The target was an HNH endonuclease 5 domain-containing protein from Eubacteriales.

Target sequence: MARQEHTGICHICGEYKKLTYEHIPPEAAFNSQRRKMSTVKELMENKKDNRAPWDIEGLKYKQFQQGTGFFTLCGECNSFTGAKYGVTYSDFIKAIGAEILKIPKEKRKQGLSFHVEQINLLAFFKQVISMFCSLNTEQFGISFKDFLLNESSTNFDTSIYKVCMYLHAGRVDRLVPFQTQLNIKTGNMEFCSEISTFPVGFIFYDISHNRTTSFCGSDITSFSQCDYSSLYNLDIQIPFLECNTPFGLDFRTF

Starting minibinder sequence: MKYKLEMKLNDDGTGTSSVEDEDENKYVLISVEKRSDGRYDLRIDLEFVDDDGEPQFLEATQVGDLDEIKEVLKEFMKLDFPDVEFTLHN

The predicted pose of the binder on its target:
Amino acid sequence: MARQEHTGICHICGEYKKLTYEHIPPEAAFNSQRRKMSTVKELMENKKDNRAPWDIEGLKYKQFQQGTGFFTLCGECNSFTGAKYGVTYSDFIKAIGAEILKIPKEKRKQGLSFHVEQINLLAFFKQVISMFCSLNTEQFGISFKDFLLNESSTNFDTSIYKVCMYLHAGRVDRLVPFQTQLNIKTGNMEFCSEISTFPVGFIFYDISHNRTTSFCGSDITSFSQCDYSSLYNLDIQIPFLECNTPFGLDFRTF
Amino acid sequence: MKYKLEMKLNDDGTGTSSVEDEDENKYVLISVEKRSDGRYDLRIDLEFVDDDGEPQFLEATQVGDLDEIKEVLKEFMKLDFPDVEFTLHN
Repeated sequence: MARQEHTGICHICGEYKKLTYEHIPPEAAFNSQRRKMSTVKELMENKKDNRAPWDIEGLKYKQFQQGTGFFTLCGECNSFTGAKYGVTYSDFIKAIGAEILKIPKEKRKQGLSFHVEQINLLAFFKQVISMFCSLNTEQFGISFKDFLLNESSTNFDTSIYKVCMYLHAGRVDRLVPFQTQLNIKTGNMEFCSEISTFPVGFIFYDISHNRTTSFCGSDITSFSQCDYSSLYNLDIQIPFLECNTPFGLDFRTF
Repeated sequence: MKYKLEMKLNDDGTGTSSVEDEDENKYVLISVEKRSDGRYDLRIDLEFVDDDGEPQFLEATQVGDLDEIKEVLKEFMKLDFPDVEFTLHN
């Protein structure tokens, strides 16, 4: 079966072009989870037998291994961000993953402290933003065109945007476009987007509408104002388990 | 009974919302996307812990017009998250 050719509006440059298929994050992030796939019809018919709301016994489904990728960036923008930002991102993310794998699973409840020498913080941050541009609408992504396609640009509005980072030790991915997330236990509603795949998660908050009053994870928003031609020594503590998302059982640890 | 959750579609016909129920160890992500033929793709991703303590990941899909998608989402949420009154707009 041949891959379908896609054309559309690139989520970074805004031009109508041939789009590429890209995993979010890159393939070195952690493997497709196994999923049960069914139809809403089968799901709703299964519930008509007075089953508990989450009881899928007897449901017809297929077992499926799924990657997470999108046709949202043109080849030129994908190549540009990869060449300018991708190595910095991959190097740091791989280092984080290596440290997490050294820790016994039952002790992955606290944060980790990292010391990183000679890191391009702006490049790292721009890779993160490019992933959110790909995940979200073309209108959202295009608003970062100048920030992403000019490697020296610090034109990122830190008064309305916050980006937080946390450690993700599990095999379950969450790729969530901007939406209101409700936590039933706390009643919190947050307007945010989330990219969470081993070994890290990122939450992108839009606070212009007073929708979020607390932020989980290490706030990395200030990286957006760093100098691209500079390398920094970074000391950062990155927590496991975000304060606004954990179940009593954290699915990110499976 | 306890919360109202409204999902408003973006101008391009997309929308997402999620609900986490920490006490019941379950999570739903609801995604809607307008197709080129004017109908909508609905995707419901469920994540939960079953009675044996094993994590489960279920994706359910449907294609339909917007009124059909609104009605099935309302019915689904009533069954799986009864404390949440869910409404899809646009």

All structures and changes in binding described here were computed, not measured.

## Candidate 1: position 60

Swapping the binder's alanine 60 to proline made the modelled interaction far weaker. Ala60, in the fifth strand, had rested against the target's Val40 and Leu43, whereas the proline variant could not be placed reliably. Proline lacks an amide hydrogen and restricts the backbone, so it probably distorted a strand that paired with the target on both sides of this position.

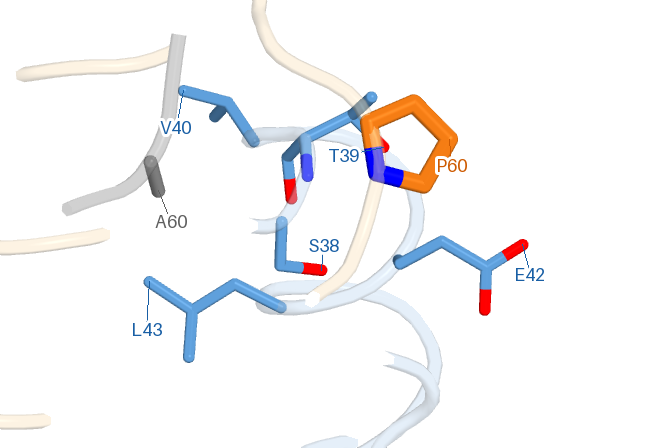
Alanine 60 (gray) to proline (orange), laid onto the earlier pose, with target Val40 and Leu43 among the residues in blue. These views use one predicted model apiece and draw its polar contacts as dashes; some don't hold up in repeat predictions, and the text doesn't count them.

## Candidate 2: position 20

With the swap of glutamate 20 to isoleucine, the modelled interaction became far stronger. This second-strand position kept its backbone hydrogen bonds to target Leu182 and Ile184, while its packing spread from target Phe247 to include Gln181 and Pro246. Isoleucine favors strands and likely suited this largely nonpolar patch better than a charged group. This candidate became the working design.

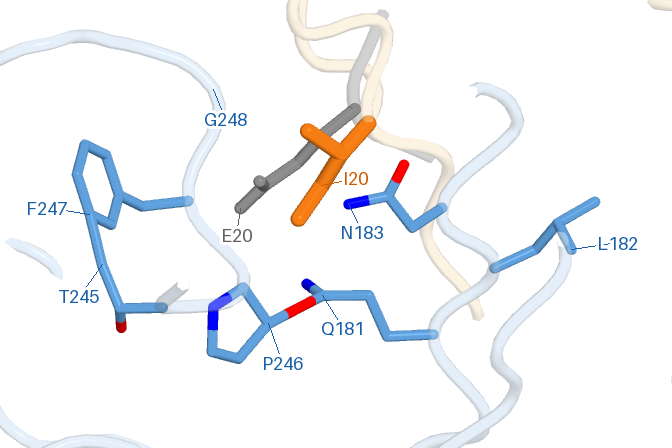
Glutamate 20 to isoleucine, with target Gln181, Pro246 and Phe247.

## Candidate 3: positions 18 and 27

Two swaps, serine 18 to phenylalanine and tyrosine 27 to lysine, together weakened the modelled interaction greatly. Binder Ser18 had hydrogen-bonded along target residues 179 to 182, and Tyr27 had lain against target Arg174 and Gly248. No dependable pose emerged. The new ring may have crowded the paired strands, or the lysine may have been repelled by Arg174, but neither swap was tested alone.

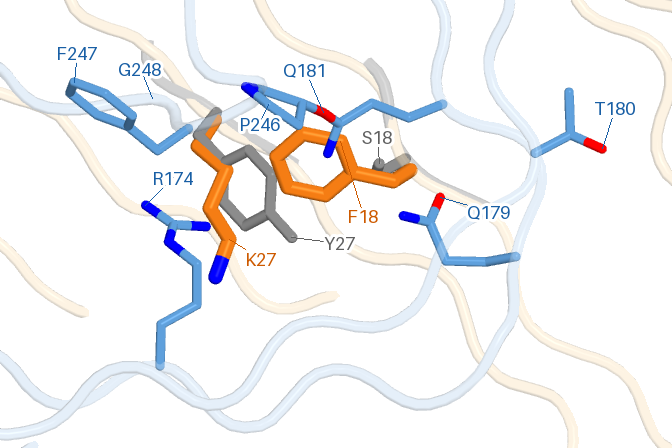
Serine 18 to phenylalanine and tyrosine 27 to lysine, laid onto the earlier pose, with target Arg174, Gln179 and Gln181.

## Candidate 4: position 27

The modelled interaction grew stronger on swapping tyrosine 27 to serine. Where the third-strand tyrosine had packed against target Arg174 and Gly248, serine only grazed Arg174. Reduced contact does not itself explain a gain, though a small side chain may have let its neighbors settle better. Ser27 joined the working design.

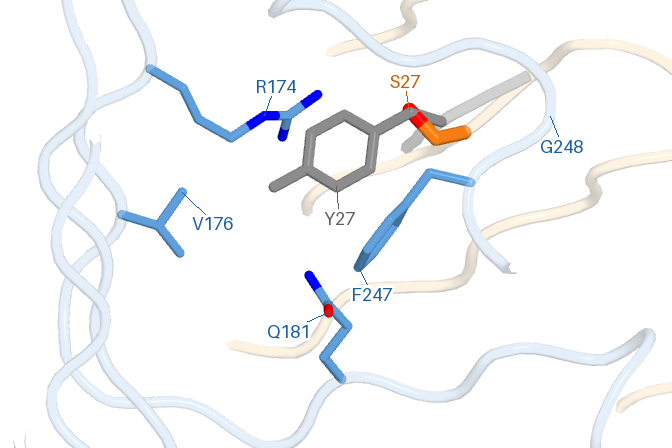
Tyrosine 27 to serine, with target Arg174, Phe247 and Gly248.

## Candidate 5: position 22

Changing glutamate 22 to methionine gave a weaker modelled interaction. From a binder loop, the glutamate had hydrogen-bonded to target Asn183 and packed against it and Lys185. Methionine lay against target Asn244 instead, which apparently did not make up for leaving those partners.

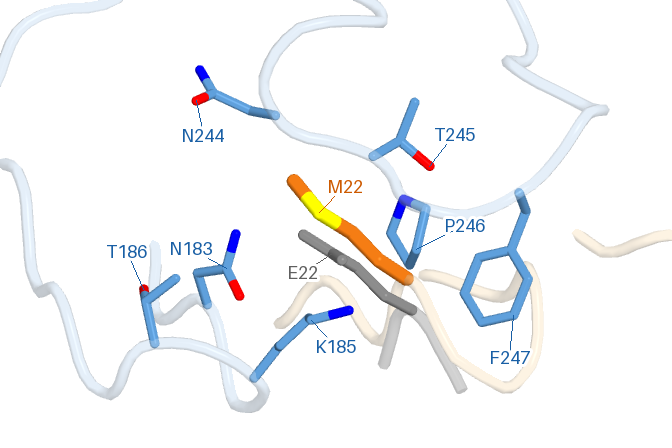
Glutamate 22 to methionine, with target Asn183, Lys185 and Asn244.

## Candidate 6: position 61

The swap of threonine 61 to glutamine left the modelled interaction about the same and was not kept. Both residues made backbone hydrogen bonds from the fifth strand to target Ser38 and Val40. Such bonds need no particular side chain, which probably explains the tolerance.

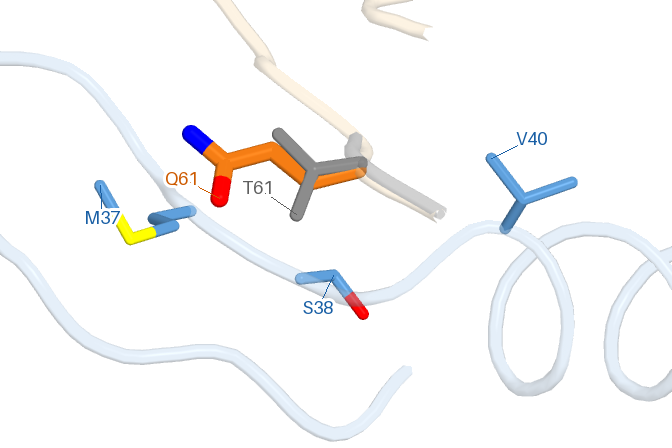
Threonine 61 to glutamine, with target Met37, Ser38 and Val40.

## Candidate 7: positions 16 and 62

Swapping threonine 16 to glycine and glutamine 62 to methionine strengthened the modelled interaction. In the binder's second strand, Thr16 had packed against target Gln179, while Gly16 formed a backbone hydrogen bond with target Thr180. In the fifth strand, Met62 kept the contact with target Val40 but offered a more hydrophobic surface. Binder Glu47 also gained a salt bridge to target Arg35.

Closer strand pairing or better nonpolar packing could have been responsible, and the swaps were never separated. Both entered the working design.

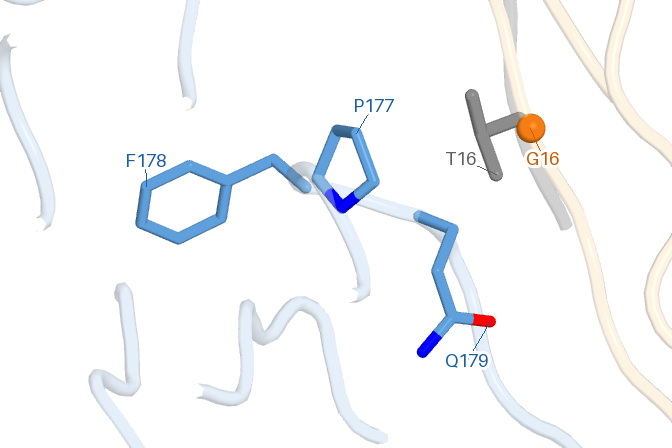
Threonine 16 to glycine, with target Pro177, Phe178 and Gln179.

## Candidate 8: position 22

The modelled interaction held steady when glutamate 22 was swapped to proline. Proline lost the hydrogen bond to target Asn183 but, unlike methionine, stayed against both Asn183 and Lys185. This suggests that the packing mattered more than the hydrogen bond or the charge. The working design retained Glu22.

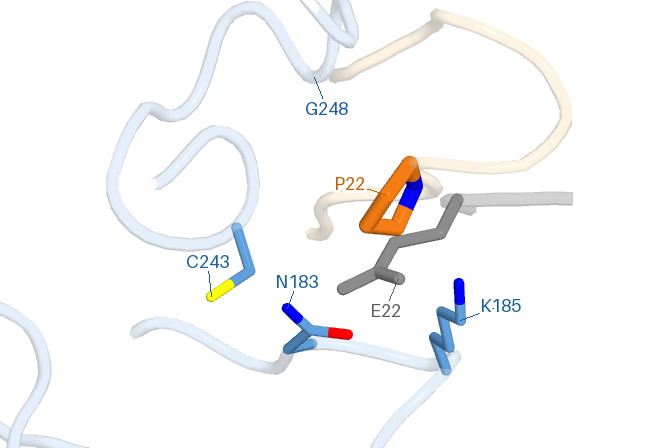
Glutamate 22 to proline, with target Asn183 and Lys185.

## Candidate 9: position 27

Going from serine 27 to leucine weakened the modelled interaction. Serine had only brushed target Trp54 and Phe247 in the working design, whereas leucine packed against Phe247. Tyrosine and leucine thus both made more contact than serine yet fared worse, hinting that bulk was unwelcome here.

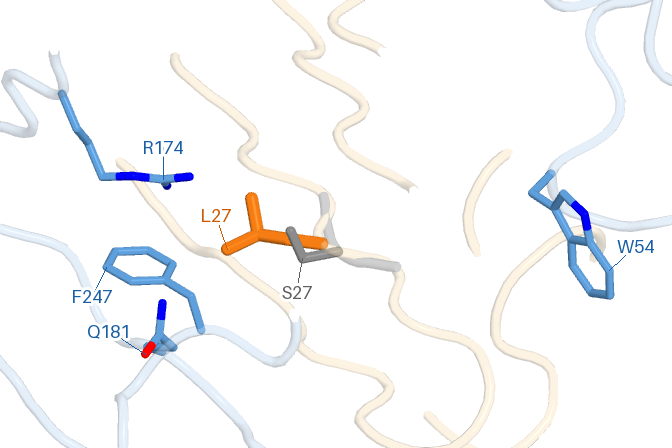
Serine 27 to leucine, with target Trp54, Arg174 and Phe247.

## Candidate 10: position 21

A far weaker modelled interaction followed the swap of aspartate 21 to tyrosine. Asp21, at the end of the binder's second strand, had rested on target Ile184. Tyrosine met target Trp54 instead, the binder shifted, and its Tyr3 lost hold of target Leu182 and Ile184. Accommodating the large ring seems to have cost contacts well beyond the swapped position.

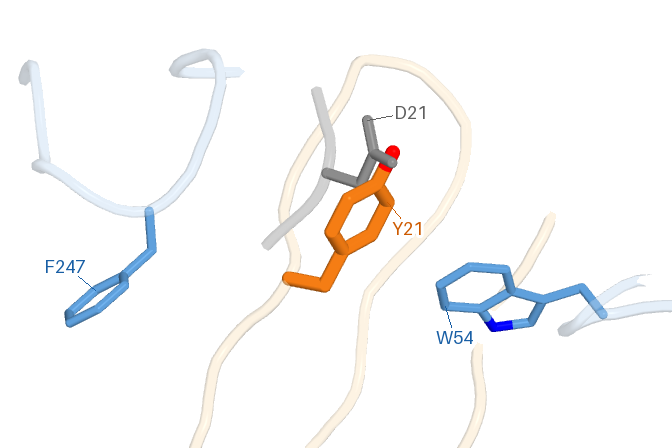
Aspartate 21 to tyrosine, with the old binder laid onto the new pose beside target Trp54 and Phe247.

## Candidate 11: position 72

Swapping valine 72 to threonine made no real difference to the modelled interaction, so valine stayed. From the binder's helix, either residue only just reached target Val40. The two are similar in shape, and the added hydroxyl probably mattered little at so marginal a contact.

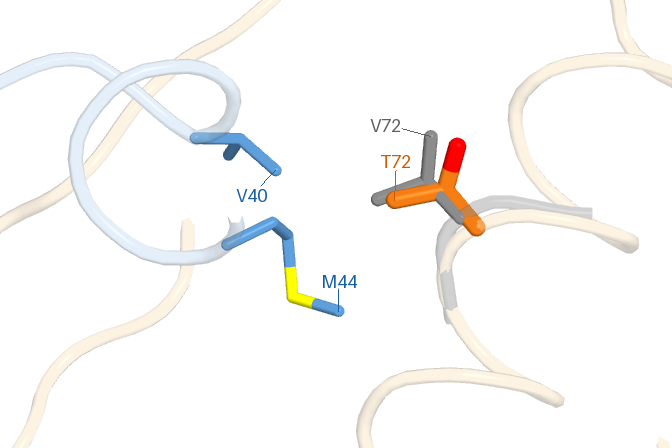
Valine 72 to threonine, with target Val40 and Met44.

## Candidate 12: position 60

After the swap of alanine 60 to serine, the modelled interaction was essentially unchanged. Serine sat against target Val40 and Leu43 as alanine had. It is small and keeps an ordinary backbone, consistent with the idea that proline had disturbed the strand. The working design kept alanine.

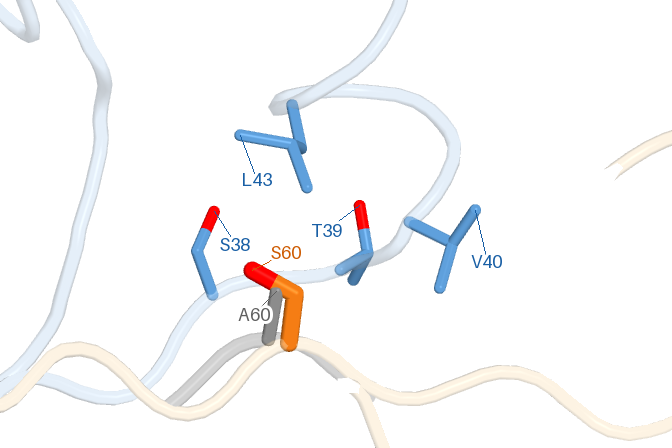
Alanine 60 to serine, with target Val40 and Leu43.

## Candidate 13: position 58

Changing leucine 58 to phenylalanine left the modelled interaction roughly level, and the swap was set aside. The fifth-strand ring preserved leucine's contacts with target Lys36 and Leu59 and also reached target Ser38, Ile56 and Tyr61. There was evidently room for it, but the contacts do not explain why it brought no gain.

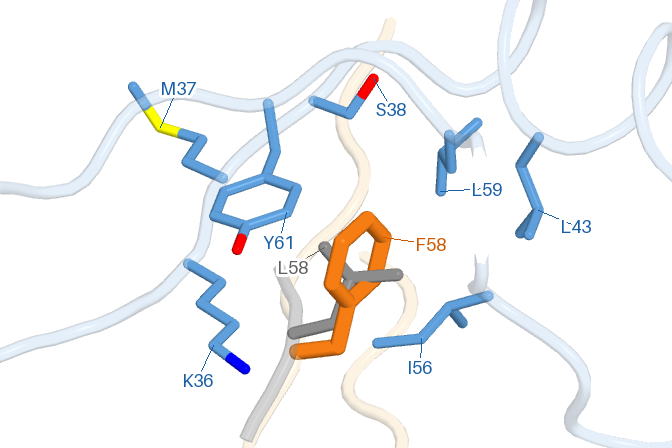
Leucine 58 to phenylalanine, with target Lys36, Ser38, Ile56, Leu59 and Tyr61.

## Candidate 14: position 6

The modelled interaction scarcely changed with glutamate 6 swapped to asparagine. Neither residue at this first-strand position made lasting contact with the target, so removing the charge presumably had little to affect. Glu6 remained in the working design.

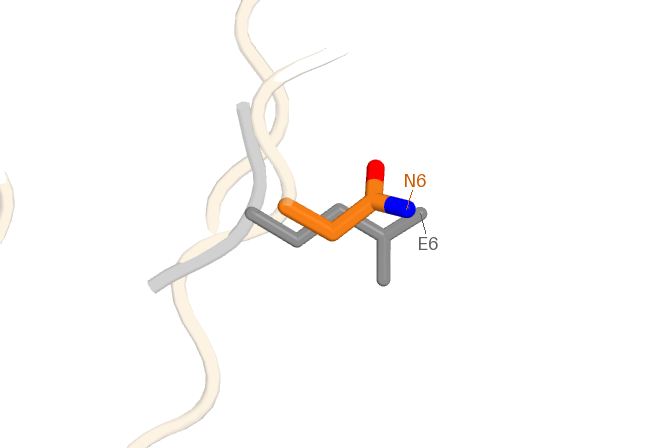
Glutamate 6 to asparagine, with no target residue near enough to draw.

## Candidate 15: position 21

Swapping aspartate 21 to valine left the modelled interaction much weaker. Valine packed against target Asn183 in place of Ile184, and binder Gly16 and Ser18 lost their backbone hydrogen bonds to target Thr180. Both replacements for aspartate had therefore disturbed contacts along the same target strand, suggesting that this short, charged residue helped keep the binder aligned.

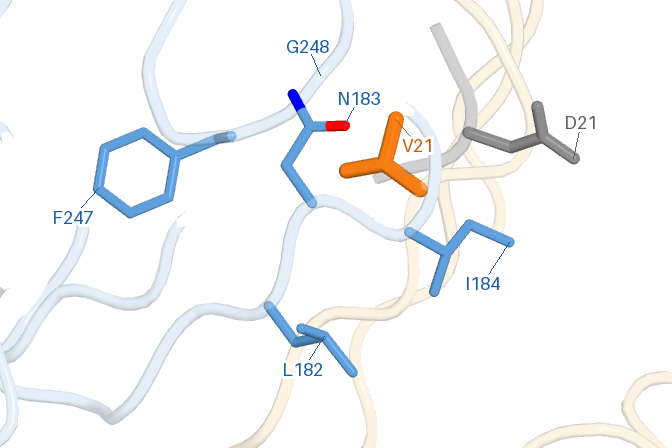
Aspartate 21 to valine, with target Leu182, Asn183 and Ile184.

## Candidate 16: positions 3 and 61

Together, tyrosine 3 to phenylalanine and threonine 61 to aspartate produced a modelled interaction of about equal strength. In the binder's first strand, Phe3 lost the hydrogen bond to the backbone of target Ile184 but still lay against Leu182, Ile184 and Gly187. Binder Asp61 preserved the backbone bonds to target Ser38 and Val40. The ring and backbone probably did most of the work, although opposing effects could have cancelled. Neither swap was kept.

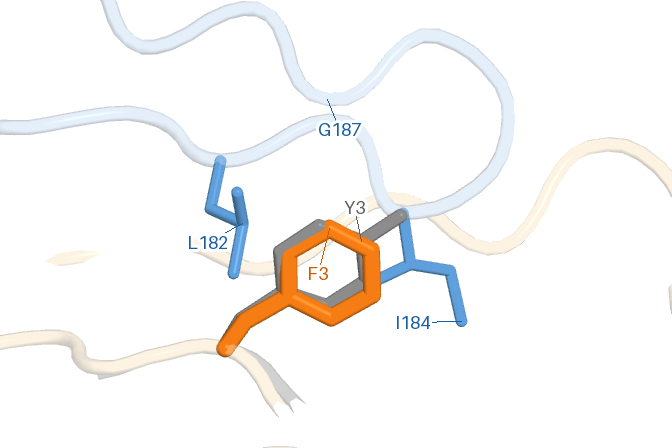
Tyrosine 3 to phenylalanine, with target Leu182, Ile184 and Gly187.

## The resulting design

Candidate 7 was the best overall, with a modelled interaction far stronger than that of the starting design. It carried glutamate 20 to isoleucine, tyrosine 27 to serine, threonine 16 to glycine and glutamine 62 to methionine.

Final sequence: MKYKLEMKLNDDGTGGSSVIDEDENKSVLISVEKRSDGRYDLRIDLEFVDDDGEPQFLEATMVGDLDEIKEVLKEFMKLDFPDVEFTLHN

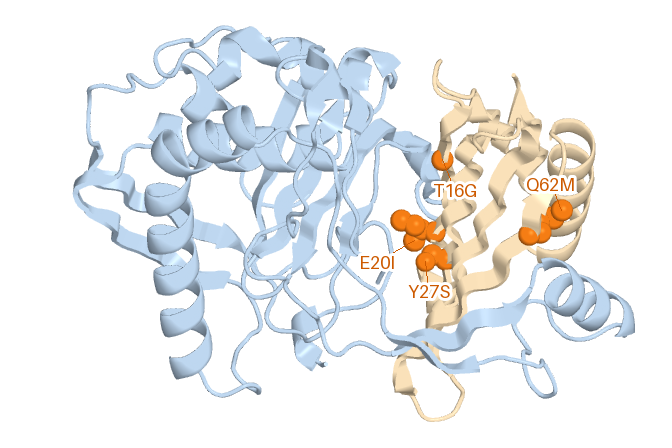
The final complex, with the target pale blue, the binder pale orange and side chains that differ from the start as orange spheres.

## What this target wants

The predictions favored a binder that paired two strands with the target's backbone. Binder positions 16, 18 and 20 ran along target residues 179 to 184, and binder positions 57, 59 and 61 along target residues 36 to 40.

Around the first pairing, they favored a hydrophobic isoleucine at binder position 20, aspartate at 21, a small residue at 27, and a residue at 22 that stayed against target Asn183 and Lys185. Either aromatic ring tried at binder position 3 appeared acceptable. Around the second, they accepted alanine or serine at 60, leucine or phenylalanine at 58, and several polar residues at 61. Binder Gly16 and Met62 were supported only as a pair.

The predictions argued against proline at binder position 60, tyrosine or valine at 21, methionine at 22, bulk at 27, and phenylalanine at 18 combined with lysine at 27. Additional contact alone was no guarantee of stronger predicted binding.